# Interface review of a minibinder against a LuxR family regulator

The binder covered a mixed surface on a LuxR family transcriptional regulator from Nitratireductor: a hydrophobic patch formed by a loop and neighboring helices, a glycine-rich stretch, and several arginines. All structures and binding effects described here were computed, and none was measured.

Target sequence: MLERILLNVARWRETSSAEKLKVIKEASSNEEAIHLLRGLYEIKHVTVRLAAAPLGLFDIPYIRTTYAAEWIAHQLTRGYIGGDQVVVHGFTTERPFFWSDLERTRIWNLIMRDAMQRGVGPEGFSIPIHDRLGRRSLISLNTFMSPEDWKRYISTIAKELLEIAWVLHENAIRESGVEEVVRLGPREIECLQWVARGKDAGDIAEILEISEHTVRYYLKSAREKLNSRTLPHAVSKAIAYRVIR

The 74-residue starting design, which met this surface through helices 1 and 3: MSFTRLVFGSFFKIQKRALSNEAKDTSDAAAKKAEKAMEELQKELSKKDTPLTKLYKLDEKFNDALVDVYEAAE

Co-folded model of the target and the binder:
């Protein structure tokens, strides 16, 4: 069976970008959304990674992918992530990039040889998302097209792909369970910023011309939103996620 | 510590584990070279102020040595 439903091919050609975006936004999860994205476009595989850096330790706790589980397991066993220039570059840049534009290394060539043996195309396009709260996603699109054909194709859909990438990022945030942490109010931010500068609640109350009770309320609310038991932990998270400076 | 340095540190831990597993099945020469490159990178990652350009070069050296290990195991 074709990976795409032949029944829908003609409809895809006539479907507007707004209609495709709506279909993807209405998906119940990123698991559904990435399969829809693959089906609505000429894309072999879609992978969404959401990074985290709790307490200064980088991790990728969230992955949704159309790749076979066997390929993912093989990558983990071989430790390919450290030599995977798509992942390394993708979490250290803010610009979308074609995989063909990356420097070819011996480790990358080895990874791609293994990948192609497992039905993974050698080319792709990756869109890093870096939001205002410092959270980072990487959306990677895989293809068997030549680099020239792929660049031409991506250029025709680049604008809507960026919009789709933001939808996938927001879904990843929600699915990972961090959504509540990222909605600090202006007063909560101000209070945490003063705590980071070594001020206590009494100091902050004087600075902001509000009651100490009100300051403690904002700090408690901020700690709860950051899922933190202590103010030092809340400040550390807020700095790590760039909610405060 | 920059986000880039955190990325290198995290990925290094995964690669270190993979090397330990693969070294059991490779020649002593390839495994020793990779372990030496690993130790050099680990030493610089533990410092606060190693320039990113140096970390990129050490990372490249380590990854090249890993390829030698993987190819020797074939």

Each trial was made on the best design so far, called the reference, and compared with it.

## Helix 1 and the hydrophobic patch

Trial 1 tested L6->R/E39->K, and the predicted verdict was neutral. In helix 1, binder L6 had rested against target G56, whereas arginine lay against target F58. Binder position 39, in helix 2, made no lasting contact in either form. Neither change was kept.

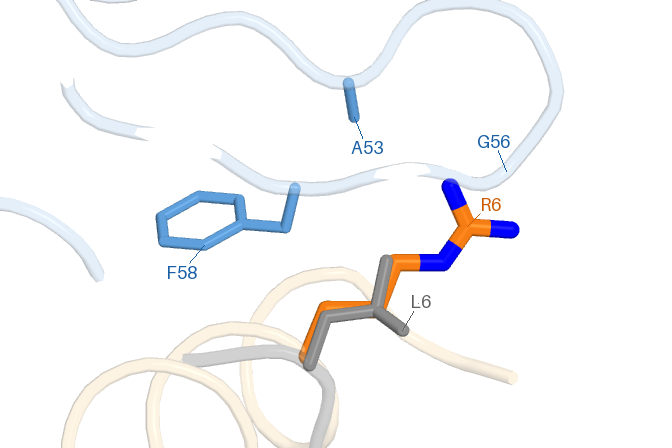
L6->R near target A53, G56 and F58, with the old side chain gray, the new one orange and target residues blue. Each close-up shows one of several predicted models, with close polar atoms joined by dashes; the description keeps to bonds found in a majority of the models.

In trial 2, F11->A appeared neutral for predicted binding. Binder F11 had touched target F58, I60, I81, G82, V87 and V88, and alanine retained only F58 and G82. New contacts from binder V7 and I14 may have offset the missing ring. The reference stood.

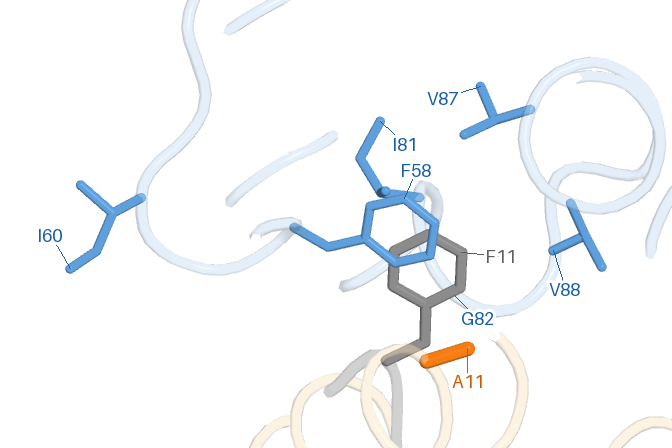
F11->A among target F58, I60, I81, G82, V87 and V88.

For trial 3, S10->Y, the predicted effect on binding was favorable. The binder's serine had hydrogen-bonded to the backbone of target F58. Tyrosine gave up that bond but spread across target F58, D59 and I60, while binder Q15 gained a hydrogen bond to the target's G82 backbone. Broader coverage of the loop probably outweighed the lost bond, and Y10 was carried forward.

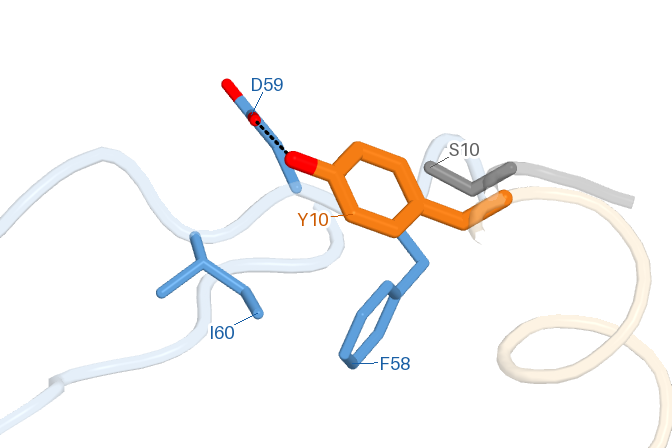
S10->Y beside target F58, D59 and I60.

Trial 4 tested V7->F, and the computed verdict was a loss. Binder V7 had contacted target F58 and T92, while phenylalanine met target F91 instead. Binder T4 also left target T92, and the new bond from binder Q15 disappeared. A second ring one helical turn from binder F11 may have crowded the patch. Valine stayed.

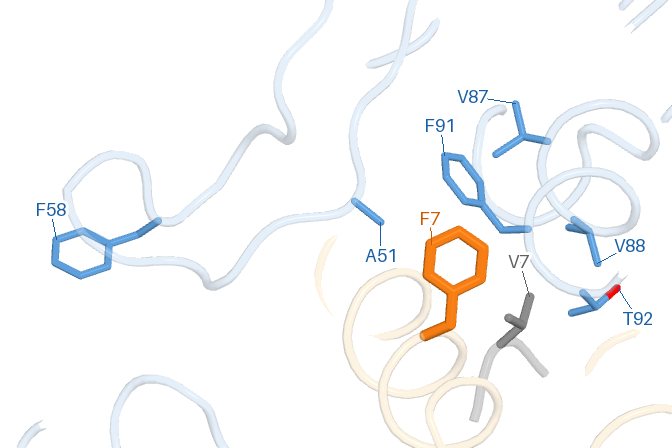
V7->F with target F58, V87, V88, F91 and T92.

## The C-terminus and the glycine-rich stretch

In trial 5, E74->D appeared to leave modelled binding about the same. The binder's terminal glutamate had only grazed target R78, and aspartate formed a salt bridge with it. An ion pair at a chain end may earn little against competing water. The change was not adopted.

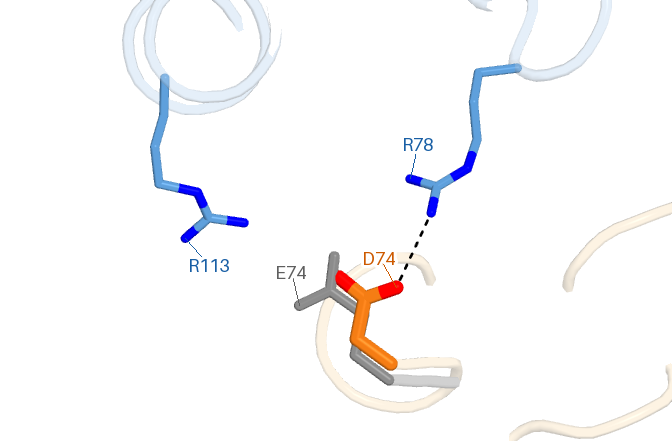
E74->D near target R78 and R113.

For trial 6, Q15->D, the predicted effect was strongly unfavorable. Binder Q15 had lain against target G82 and bonded to its backbone. The variant could not be placed reliably and was dropped. Aspartate is shorter and cannot donate a side-chain hydrogen bond, so it plausibly left an unpaired charge beside backbone carbonyls.

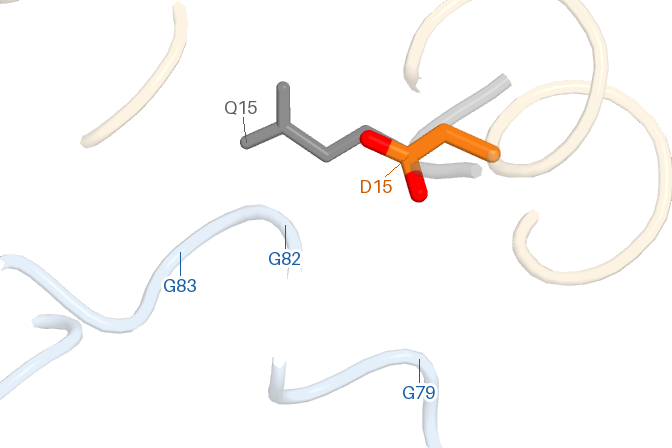
Q15->D laid onto the reference pose, beside target G79, G82 and G83.

Trial 7 tested F11->A again, and the predicted verdict was a gain. Alanine kept target G82 but gave up I60, I81, V87 and V88, while binder V7 picked up target V88. The only sequence difference from trial 2 was binder Y10, which suggests that a small neighbor let the tyrosine settle better. A11 entered the reference.

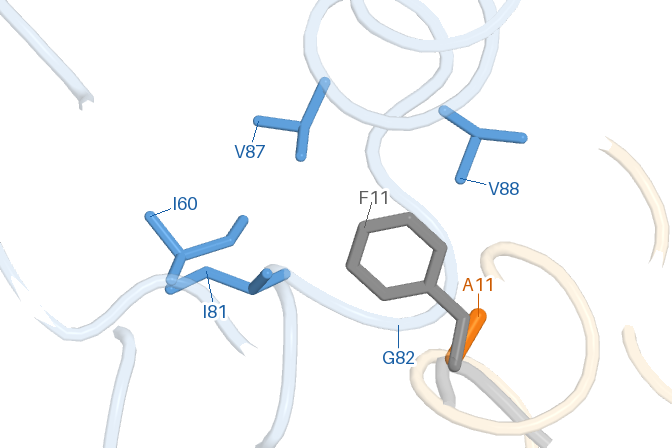
F11->A among target I60, I81, G82, V87 and V88.

## Around target R106 and R78

In trial 8, D64->E appeared to compromise predicted binding severely. Binder D64, in helix 3, had made a backbone hydrogen bond with target R106, and the variant had no dependable pose. Since charge was preserved, length may have mattered, although that contact alone did not explain so large a loss. D64 stayed.

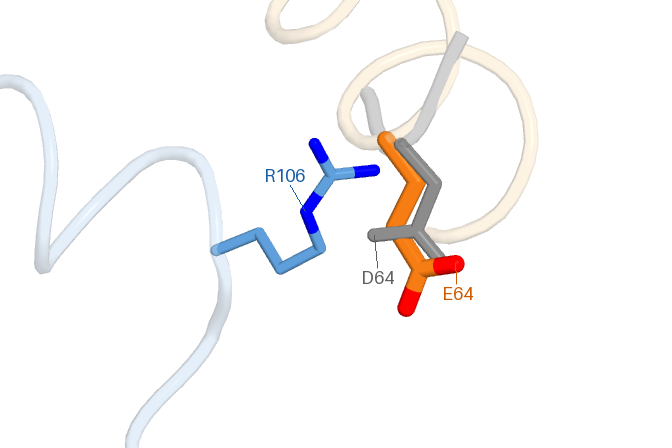
D64->E beside target R106.

For trial 9, V67->Y, the computed effect was strongly unfavorable. Binder V67 had nestled against target R106 and I107. No reliable complex emerged with tyrosine, whose ring was probably too large for the space between the helices. Valine was retained.

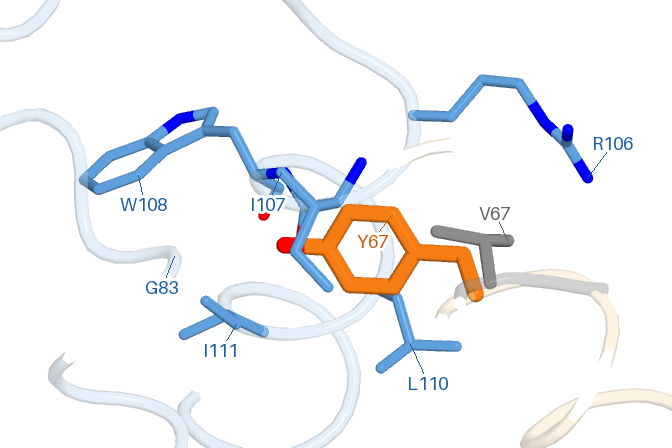
V67->Y overlaid on the reference pose, near target G83, R106, I107 and L110.

Trial 10 tested E22->F, and the modelled verdict was a gain. Binder E22, late in helix 1, had formed a salt bridge with target R78. Phenylalanine lay against that arginine instead, and binder E74 took over the bridge. Aromatic rings pair well with arginine, so the target residue may have gained a packing partner while keeping a countercharge. F22 was carried forward.

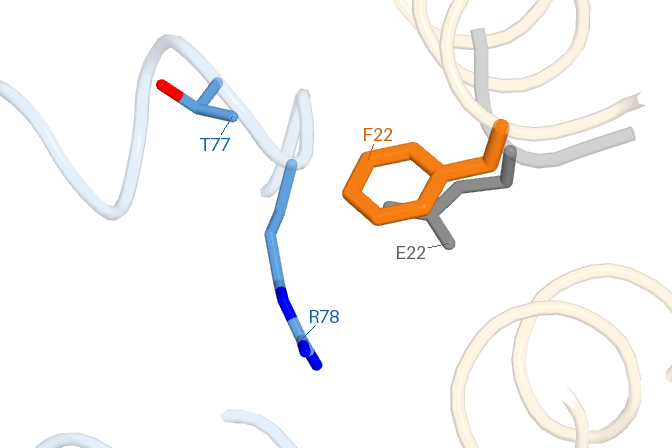
E22->F beside target T77 and R78.

In trial 11, D68->E appeared to weaken predicted binding sharply. Binder D68 had formed a salt bridge with target R106, and the variant's placement was uncertain. As at binder position 64, matching the charge was insufficient, perhaps because the geometry suited the shorter acid. The reference was unchanged.

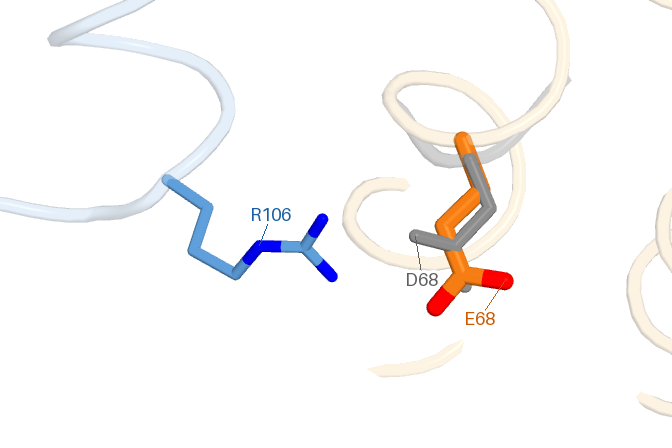
D68->E laid onto the reference pose, next to target R106.

## The surface from target R78 to V88

For trial 12, A11->E, the predicted effect was strongly unfavorable. Glutamate kept alanine's contact with target G82 and added V88, while binder I14 lost target G82. The likely cost was burying a charge in a nonpolar site that had accepted both phenylalanine and alanine. A11 remained.

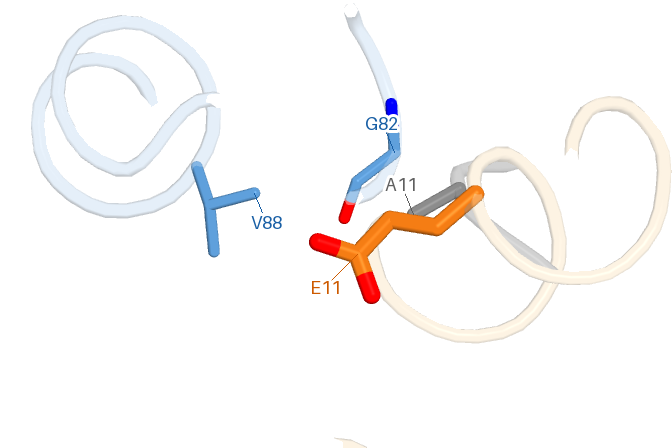
A11->E near target G82 and V88.

Trial 13 tested A18->L, and the computed verdict was a large loss. Binder A18, in helix 1, had only brushed target R78 and G79. Such light contact need not mean spare room: the leucine variant could not be positioned with confidence, possibly because its bulk held the helix away. It was discarded.

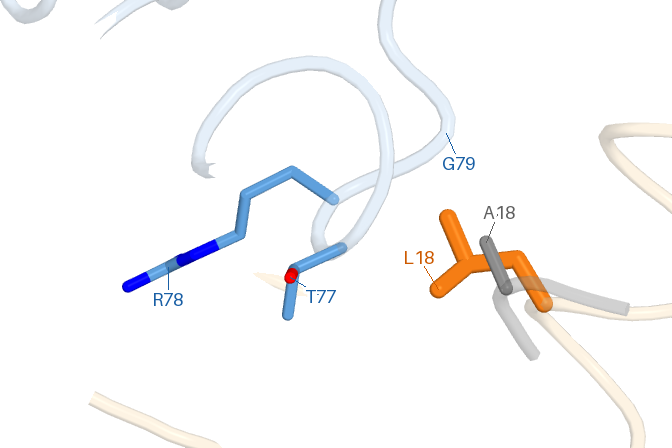
A18->L beside target T77, R78 and G79.

In trial 14, E74->K appeared to compromise modelled binding heavily. Binder E74 had paired with target R78 since trial 10, and lysine gave no trustworthy pose. Given the earlier tolerance of aspartate, repulsion from nearby target arginines was a reasonable explanation. The acid stayed.

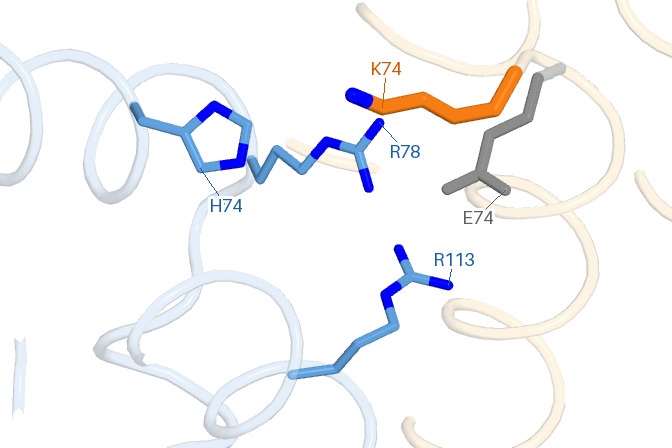
E74->K overlaid on the reference pose, with target H74, R78 and R113.

For trial 15, I14->Q/D59->N, the predicted effect was favorable. Binder I14 had touched target G79, I81 and G82, and glutamine kept only I81. In helix 3, the binder's D59 had lacked a stable partner, whereas asparagine hydrogen-bonded to the backbone of target G82. Binder Y10 and A11 also reached target I81. An amide donor plausibly suited this accessible backbone, but neither change was tested alone. Both were kept.

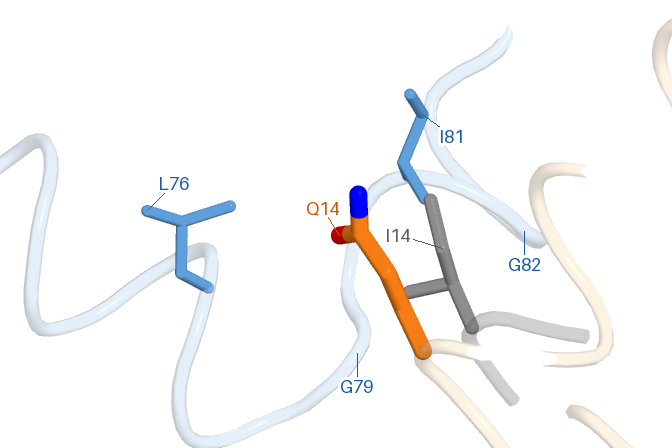
I14->Q among target L76, G79, I81 and G82.

## Target F58 and the neighboring helices

Trial 16 tested Y10->A/N63->D, and the predicted verdict was a large loss. Binder Y10 had covered target F58, D59, I60 and I81, while alanine reached only F58. At binder position 63, aspartate still touched target I107 but lost asparagine's hydrogen bond to the target's G82 backbone. The missing ring, the missing donor or both could have been responsible. Neither change was retained.

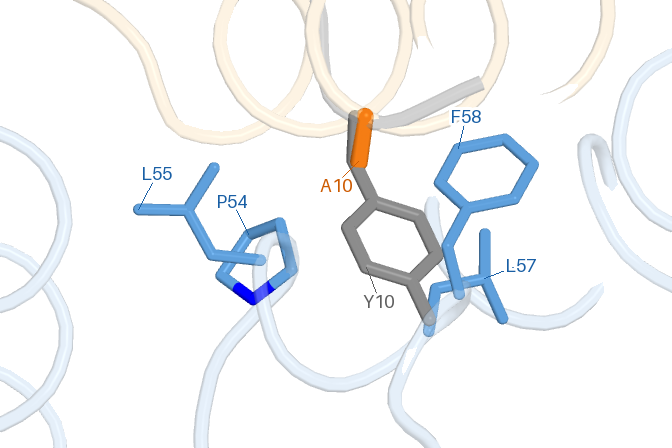
Y10->A with the old binder laid onto the new pose, near target P54, L55, L57 and F58.

In trial 17, V7->F/D25->K appeared to boost predicted binding. Phenylalanine kept valine's contacts with target F58 and V88 and added I81 and V87. Binder position 25, in helix 1, had no consistent contact before or after. In contrast to trial 4, binder F11 was now absent, and the new ring may have filled the space it had left. Other positions differed too, and a contribution from binder K25 could not be excluded. Both changes entered the reference.

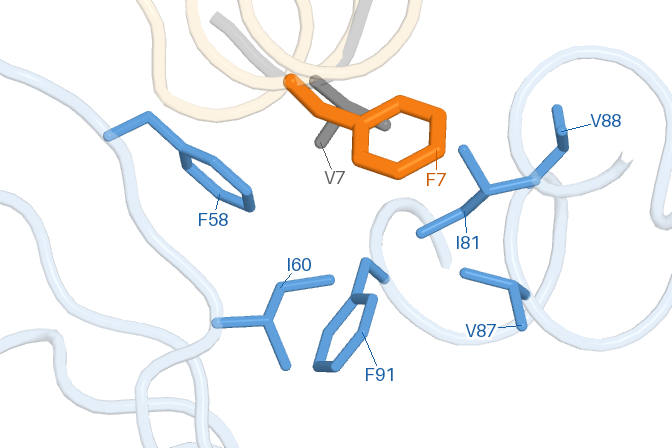
V7->F among target F58, I60, I81, V87, V88 and F91.

For trial 18, L6->G, the computed effect on binding was neutral. Binder L6 had leaned on target F58, which glycine scarcely reached, and binder F22 gained a contact with target T77. Together with trial 1, this suggested that the leucine contributed little. The reference stood.

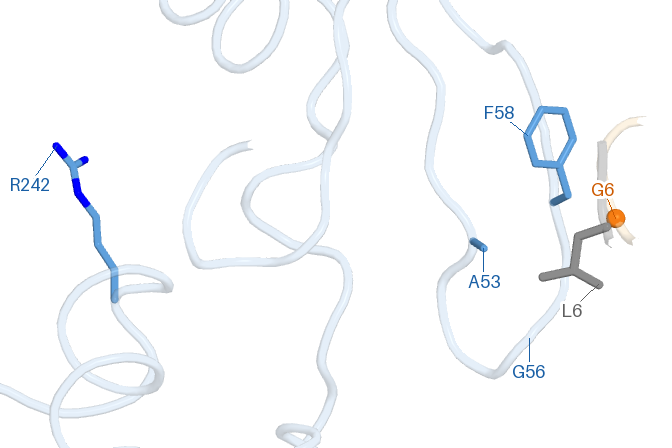
L6->G near target A53, G56, F58 and R242.

## The whole interface

The best design came from trial 17 and carried V7->F/S10->Y/F11->A/I14->Q/E22->F/D25->K/D59->N. It was predicted to bind far better than the starting design, with a confidently modelled interface.

Final sequence: MSFTRLFFGYAFKQQKRALSNFAKKTSDAAAKKAEKAMEELQKELSKKDTPLTKLYKLNEKFNDALVDVYEAAE

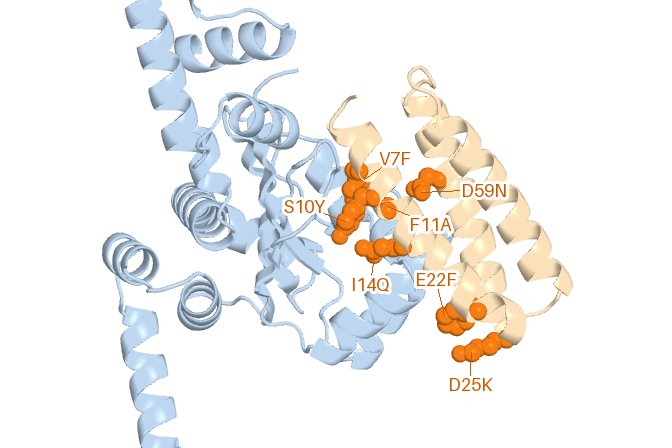
The final complex, with the target pale blue, the binder pale orange and side chains that differ from the start as orange spheres.

On helix 1, the predictions favored aromatic coverage of the patch around target F58 and I81, supplied by binder Y10 and F7 alongside the untested F3. They favored alanine at binder positions 11 and 18, and F7 appeared in an improved design only once position 11 was small. Near target I81 and G82, the preferred design carried neutral amides at binder positions 14, 15, 59 and 63, although only position 15 was tested alone.

Target R78 was best served by a ring at binder position 22. The predictions also favored an acid at binder position 74, which ended up paired with target R113. Around target R106, they favored the binder's compact V67 and short acids D64 and D68, with the untested E71 adding a salt bridge. Binder position 6 was permissive.

In the binder, the predictions argued against acids at 11 and 15, bulk at 18 and 67, longer acids at 64 and 68, a positive charge at 74, and large rings at both 7 and 11 together.